Substitutions in a nanobody against an Erysipelotrichaceae protein

The target, a protein from an Erysipelotrichaceae bacterium labelled "Transcriptional", or possibly one domain of it, has the sequence: MKELIDALQQFLYLNRPSRNTGDLSVGERMVMMALSRHLPIDKKSMLPSELGIHLGLSRSAVTPLLNSLEAKNYLKREVNPHDRRQILIIPFSDKMNFHEKRQHQIEKNLSVLSMEEQKQLLDLIDKLNSYTTETRESNP

The starting binder, a nanobody of 113 residues, has the sequence: QVQLQESGGGLVQPGGSLRLSCAASGTSSSLYRMGWYRQAPGKERELVASINRYGLGLYAESVEGRFTISRDNVKNTLYLQMNSLKPEDTAMYYCRDFFSESWGQGTQVTVSS

Backbone model:
Amino acid sequence: MKELIDALQQFLYLNRPSRNTGDLSVGERMVMMALSRHLPIDKKSMLPSELGIHLGLSRSAVTPLLNSLEAKNYLKREVNPHDRRQILIIPFSDKMNFHEKRQHQIEKNLSVLSMEEQKQLLDLIDKLNSYTTETRESNP
Amino acid sequence: QVQLQESGGGLVQPGGSLRLSCAASGTSSSLYRMGWYRQAPGKERELVASINRYGLGLYAESVEGRFTISRDNVKNTLYLQMNSLKPEDTAMYYCRDFFSESWGQGTQVTVSS
């Protein structure tokens, strides 16, 4: 148990974002990385609801991150001209290129694992996340 | 090589219910995180629900409380139970396997008075 905890802490430290993006919080970086991973090449925007699903975050947790990122000029929000009830998150392309490079480096690092090892790791992380979600909801 | 086939769409009155299915083929492995997207004409495609392998479902606000995502890992089949349907739920519904990044062909849901 202690060895696994130490290994997890070392992994998080070694994979921390570089100082060159040090003006963003962890949550803000998670938002930009999710936009980098989940926006198709031909799509320029994402709905806040989709972002919340990908991050496993409520609207109340996502909104302050979007406000801060917009103030820092990482993204803008626009009303969909075809449905005024939809707010579209539009990241700026120069900010996306940096986070796309970070995404690619993570993918390269994970490729040291076989496909089967990647599936096993994903399965274990999903199990832990499901338990953590239950524990937080039970312990106010 | 994962192939996804949606079914169960159709025409339904407001307040009605539908159950969508998505059958996966082309793999012997269990699937991981899956989701349902929808797209209406003139709107952005939106993720409405996702579910991990252990049954943790996450929902868009617009469908929470009305839609339930579920899965059968033995059959490799994803489901979306849609209750209390509204005209704004009218869209083409797509199944996605996030790991393989595969999409289904879609099934039309039309909620019309």

The site has two main parts. One is a helical stretch of the target from M115 to T133, which faces the binder's three CDR loops. The other surrounds target E50, I53 and R59, with loop residues such as G56 and D83, and meets the binder's framework and part of CDR2. Numbering runs sequentially along each chain rather than by an antibody scheme.

Nothing here is measured in a laboratory: all structures and effects on binding are computed predictions. Each candidate carries one or more substitutions in the working design, the best binder so far, and is compared with it.

We begin with F99→L in CDR3, where the phenylalanine rests against target M115, K119 and L122. According to the prediction, this variant binds about as well as the starting design. Leucine reaches only K119, so the ring's other contacts seem to add little in this setting. F99 stays.

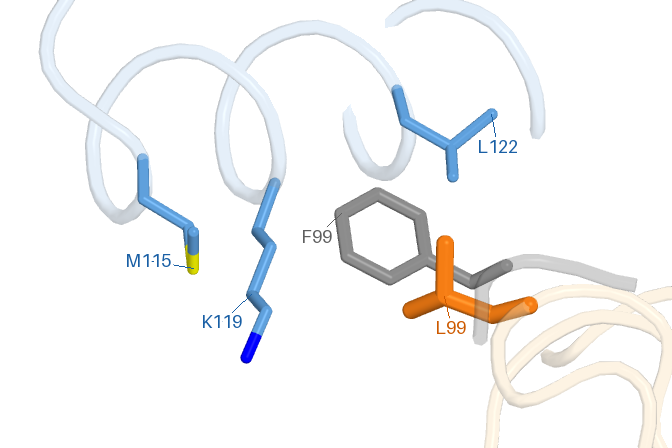
F99→L beside target M115, K119 and L122, with the old side chain in gray, the new one in orange and target residues in blue. Each close-up shows one of several predicted models, with close polar atoms joined by dashes; the text goes by what most predictions agree on, which may be fewer bonds.

The next candidate pairs R33→E in CDR1 with L58→F in CDR2. The arginine forms a salt bridge with target D126, and the leucine lies against target I53. With both installed, the nanobody is predicted to be an inferior binder, and it has no reliable placement on the target. Glutamate would probably repel D126, but this pair cannot separate the two effects.

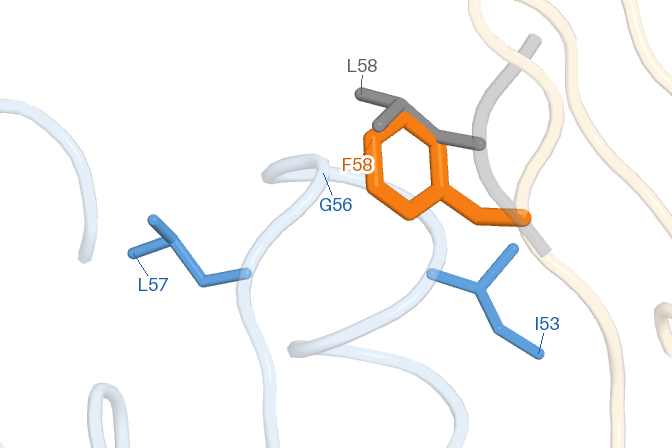
L58→F near target I53, G56 and L57.

Y54→N alters a CDR2 tyrosine that hydrogen-bonds to target D123 and lies across D123, D126 and K127. Introduced into this binder, it is a predicted setback, and the complex becomes too uncertain to read contacts from. Asparagine can form hydrogen bonds, but it probably lacks the reach and broad face needed to cover these residues.

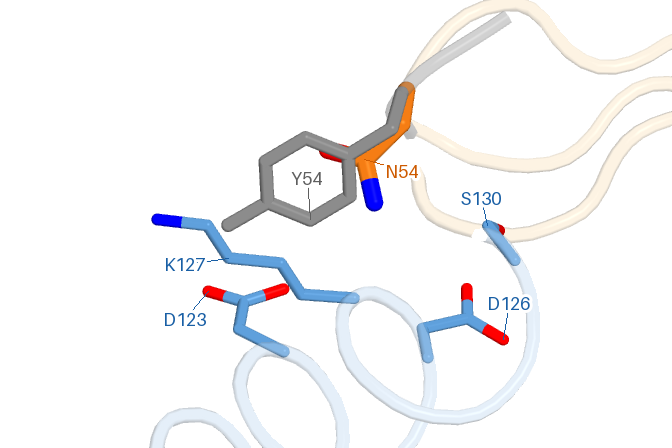
Y54→N near target D123, D126, K127 and S130.

Y32→W enlarges a CDR1 residue that sits against target K119, L122 and D123. The prediction has this variant binding worse than the working design, with no dependable binding geometry. One plausible reading is that the double ring is too bulky to settle against the helix.

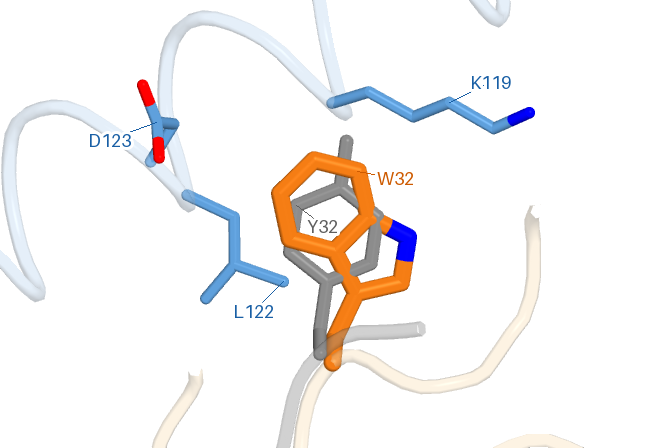
Y32→W near target K119, L122 and D123.

N52→S shortens a CDR2 residue that touches target D126 and hydrogen-bonds to S130. With serine installed, the nanobody is expected to be a poorer binder, and its position on the target is unresolved. Serine is still polar, but may be too short to span two residues a helical turn apart.

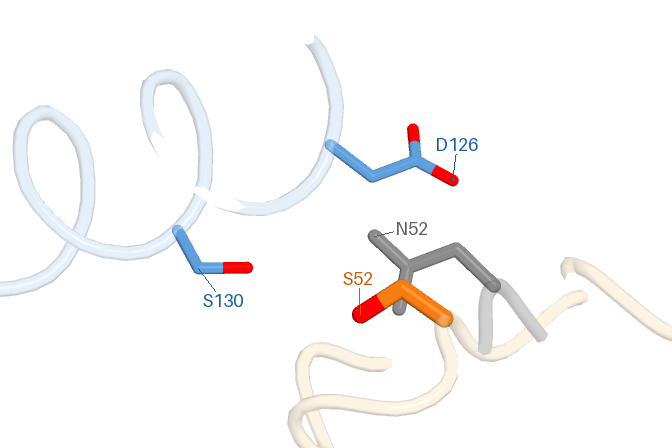
N52→S near target D126 and S130.

Y32→L returns to the tyrosine lying against target K119, L122 and D123. This substitution is a large predicted improvement, and the candidate becomes the working design. Leucine keeps all three contacts, and the backbone of binder S30 gains a hydrogen bond to target K119. A compact hydrophobic side chain suits L122 and the hydrocarbon stem of K119, and may let CDR1 seat better than either aromatic ring allows.

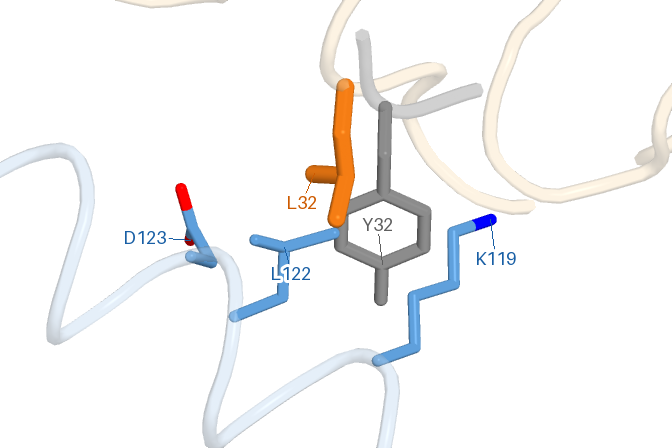
Y32→L near target K119, L122 and D123.

Next, L58→F and F99→W arrive together. In the working design, L58 touches target I53 and G56, while F99 touches target M115, Q118 and K119. According to the prediction, the double variant binds better, so both substitutions carry forward. F58 keeps the same partners, and W99 adds L122 to its own. Larger rings plausibly cover more nonpolar surface, though this comparison alone credits neither one individually.

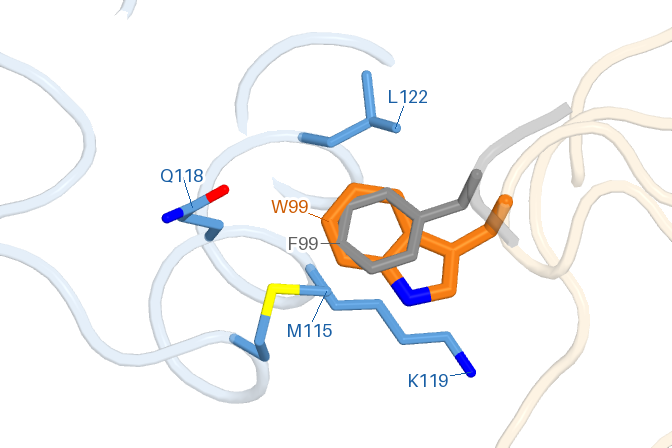
F99→W near target M115, Q118, K119 and L122.

S50→G removes a CDR2 side chain that only grazes target I53. With glycine installed, the nanobody is a weaker predicted binder, so serine stays. Contact with I53 remains marginal, and binder F58 even picks up target L57. These contacts do not explain the loss; glycine may make the backbone too flexible.

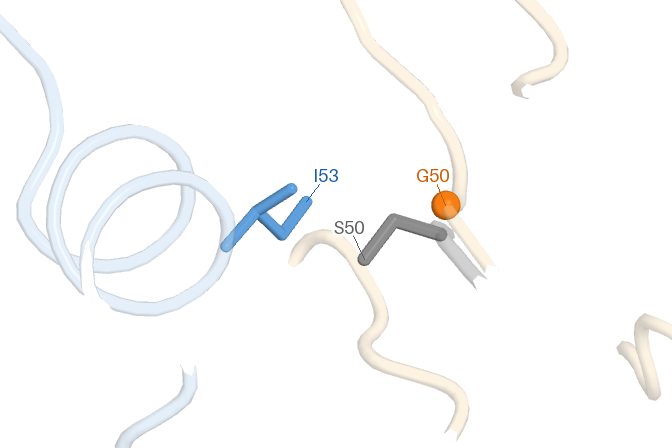
S50→G near target I53.

Another candidate combines L32→T and F58→T. The leucine contacts target K119, L122 and D123, and the phenylalanine contacts target I53 and G56. Together the substitutions are a severe setback for predicted binding. T32 retains only K119, and T58 only G56. Each short, partly polar threonine gives up a hydrophobic partner, a likely cause of the loss, although the share of each is unknown.

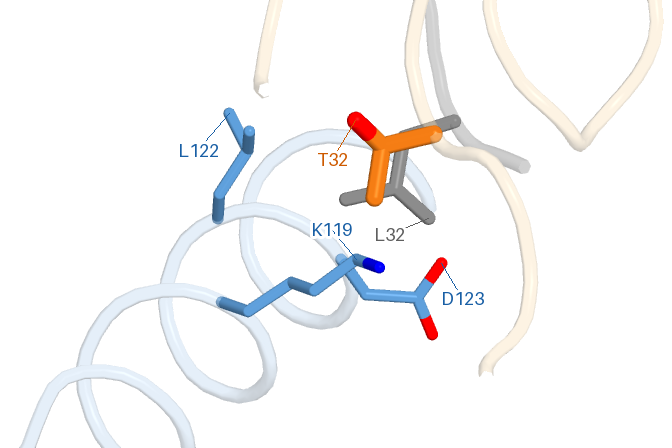
L32→T near target K119, L122 and D123.

Y59→L changes a CDR2 tyrosine that just brushes target I53. The prediction has this variant binding better, and it becomes the working design. Leucine is equally peripheral, but binder L47, in the framework, now rests against target H54. The benefit may come indirectly from neighbours shifting, since the contacts at position 59 do not account for it.

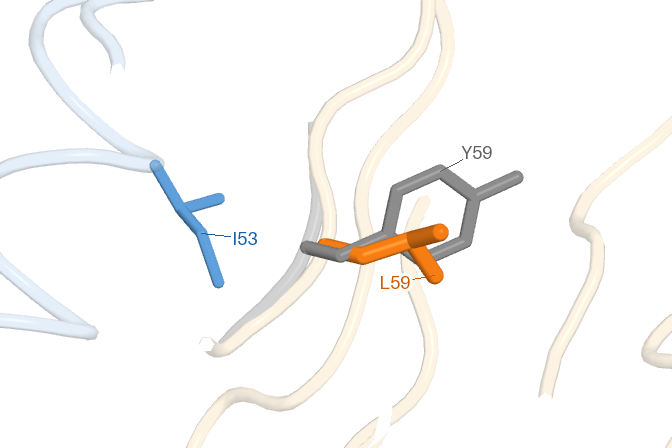
Y59→L near target I53.

F58→L restores the original residue in place of the ring against target I53 and G56. With leucine back, the nanobody is expected to be an inferior binder. L58 touches the same two residues, but binder L47 loses target H54. This single change supports keeping F58 in its own right. Glycine leaves the target backbone exposed, and a flat ring may cover it better than leucine does.

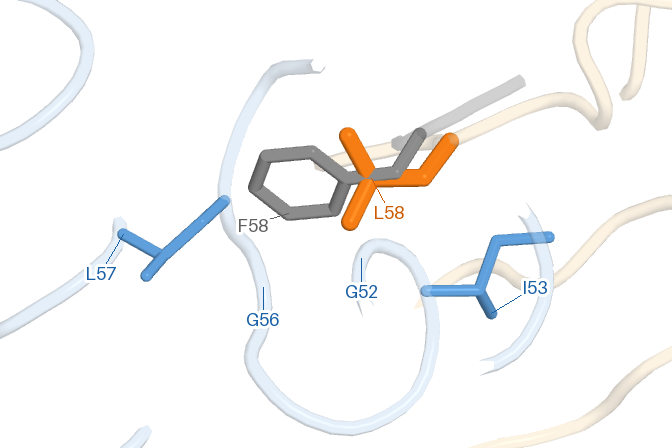
F58→L near target G52, I53, G56 and L57.

The following candidate combines F58→L with W99→F, changing both the ring on target I53 and G56 and the one on target M115, Q118, K119 and L122. The pair is a setback for computed binding. L58 keeps its partners, while F99 misses L122. Because F58→L is unfavorable alone, this does not establish how much tryptophan offers over phenylalanine.

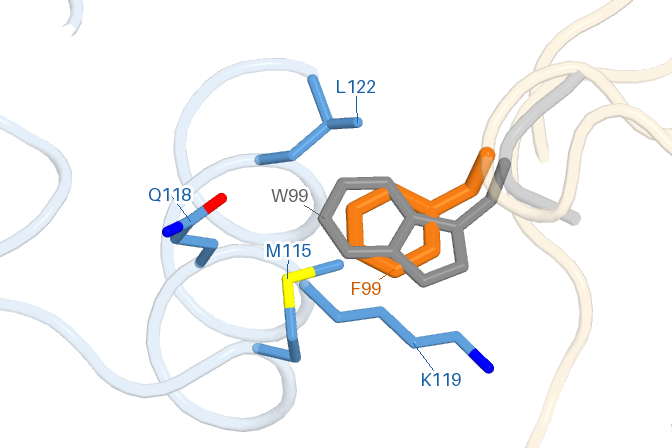
W99→F near target M115, Q118, K119 and L122.

R33→K and F58→N come next. The arginine both lies against target D126 and forms a salt bridge with it, and the phenylalanine covers target I53 and G56. According to the prediction, this variant binds far worse. K33 holds no stable contact with the target, and N58 keeps only I53. Positive charge alone apparently does not preserve the bridge, perhaps because lysine lacks arginine's flat, forked tip. The polar residue at 58 may contribute to the loss too.

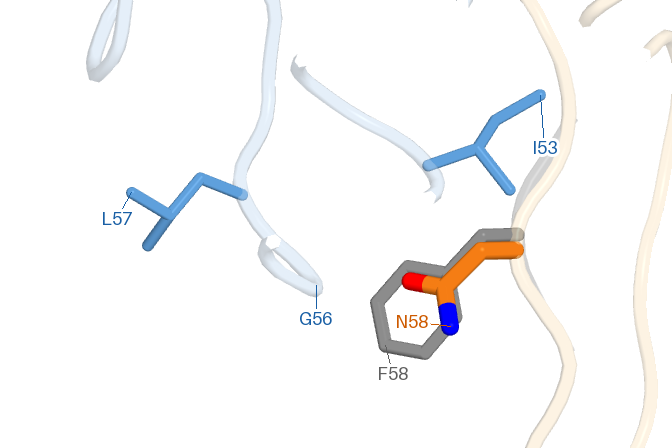
F58→N near target I53, G56 and L57.

L56→D puts a charge in CDR2 where leucine rests on target S130 and T133. With aspartate installed, the nanobody is a much poorer predicted binder. D56 touches and hydrogen-bonds to S130 but loses T133, and binder S29 loses its hydrogen bond to target K119. The new bond probably cannot repay the cost of stripping water from a carboxylate and placing it near target D126.

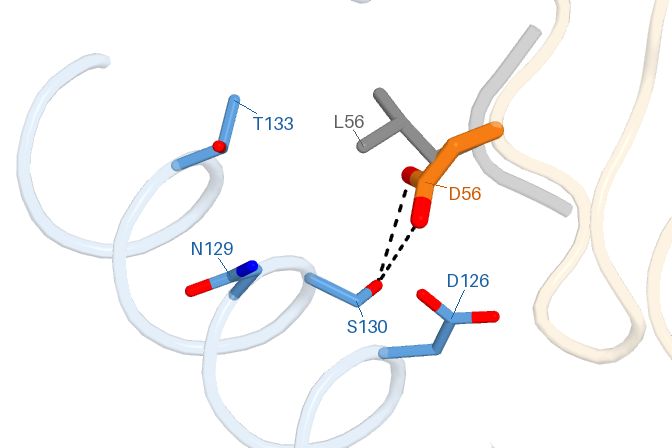
L56→D near target D126, N129, S130 and T133.

S50→G is tried again, now with L59 present, and the serine still only skims target I53. The substitution is once more a predicted setback. Glycine skims I53 too, but binder E44 loses a salt bridge with target K43, and the backbone of binder L47 loses a hydrogen bond to target E50. A like-charge pairing of binder K43 with target R85 also disappears. Such scattered changes suggest that position 50 helps hold the binder's shape.

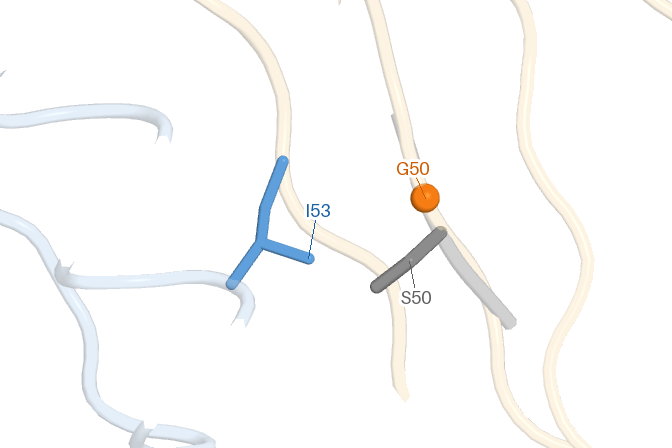
S50→G near target I53.

W99→Q replaces the ring spanning target M115, Q118, K119 and L122 with a polar amide. The prediction has this variant binding far worse. Q99 touches only L122, and the hydrogen bonds from binder S29 and S30 to target K119 vanish, as does the one from binder L47 to target E50. Since leucine could stand in for phenylalanine in the starting design, lost hydrophobic character may matter more here than lost size.

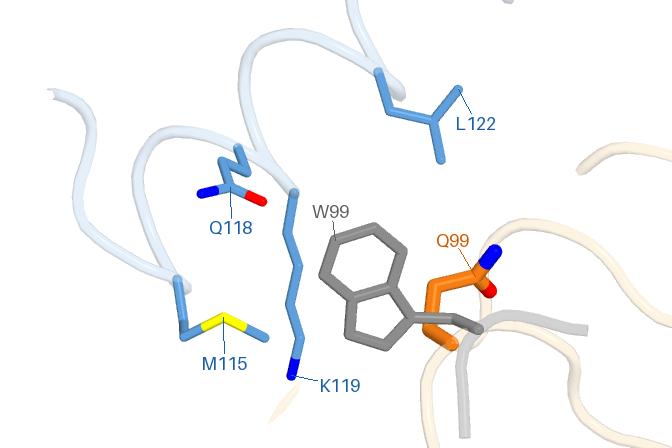
W99→Q near target M115, Q118, K119 and L122.

S50→N lengthens the serine at the fringe of target I53. With asparagine installed, the nanobody is predicted to be an equivalent binder, and serine stays. N50 rests against I53 and hydrogen-bonds to its backbone. Added contacts need not add affinity, perhaps because the new bond merely replaces one with water.

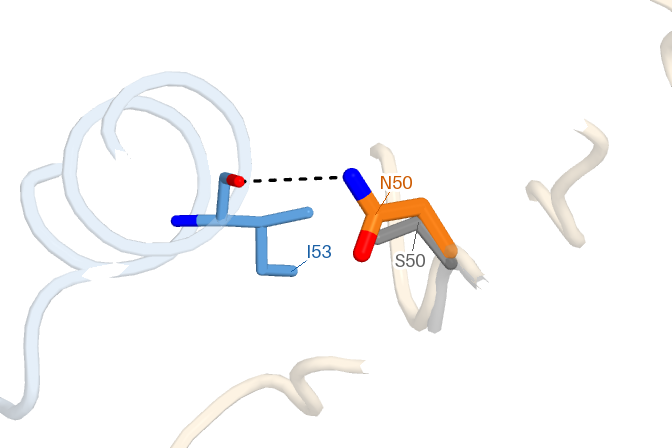
S50→N near target I53.

R33→V removes, on its own, the arginine that lies against target D126 and pairs with its charge. This substitution is a major predicted setback, and no trustworthy arrangement of the complex emerges. Valine has neither the reach nor the charge to engage D126, which supports reading this salt bridge as an anchor.

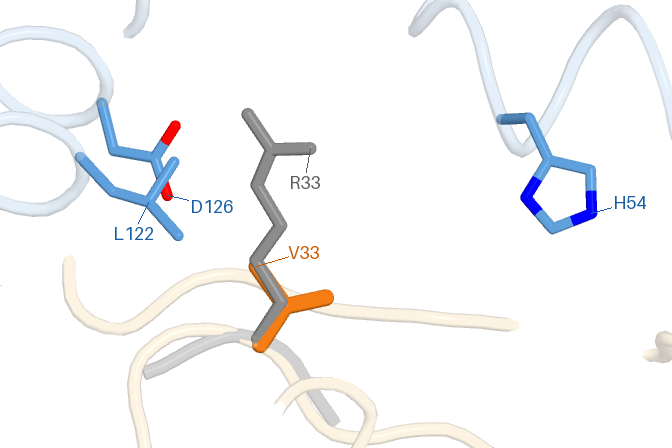
R33→V near target H54, L122 and D126, with the variant overlaid on the earlier design's pose.

The best design overall carries Y32→L, L58→F, Y59→L and F99→W. It is predicted to bind far better than the starting nanobody, and its interface is modelled with confidence.

Its sequence is: QVQLQESGGGLVQPGGSLRLSCAASGTSSSLLRMGWYRQAPGKERELVASINRYGLGFLAESVEGRFTISRDNVKNTLYLQMNSLKPEDTAMYYCRDFWSESWGQGTQVTVSS

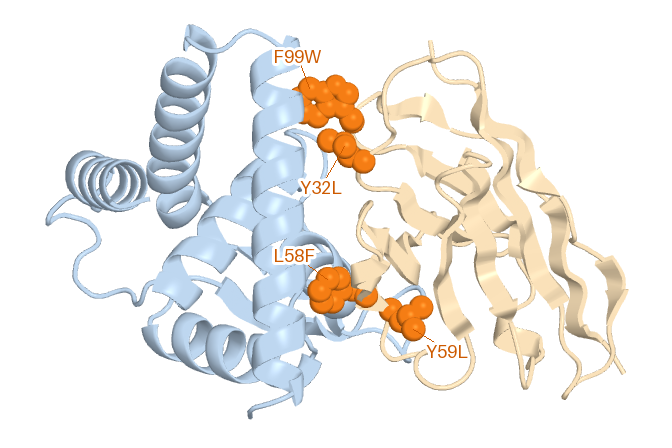
The whole final complex, with the target in pale blue, the binder in pale orange and the side chains that differ from the start as orange spheres.

Against this target, the predictions favor hydrophobic cover around target M115, K119 and L122, supplied by a compact leucine at binder position 32 and a nonpolar residue at 99, tryptophan in the best design. Further along the helix, they favor binder R33 paired with target D126, N52 bonded to S130, Y54 spread over D123 to K127, and L56 on S130 and T133. At target I53 and G56, they favor phenylalanine at binder 58, with leucine beside it at 59 and serine or asparagine at 50. The salt bridges from binder R53, E61 and K43 to target D123, R59 and D83, respectively, appear in both the starting and best designs but are untested.

The predictions argue against aromatic bulk at binder 32, glycine at 50, shorter residues at 52 and 54, aspartate at 56, glutamine at 99 and giving up the arginine at 33. Small polar residues at 32 and 58 also look unfavorable, though that evidence comes only from paired substitutions.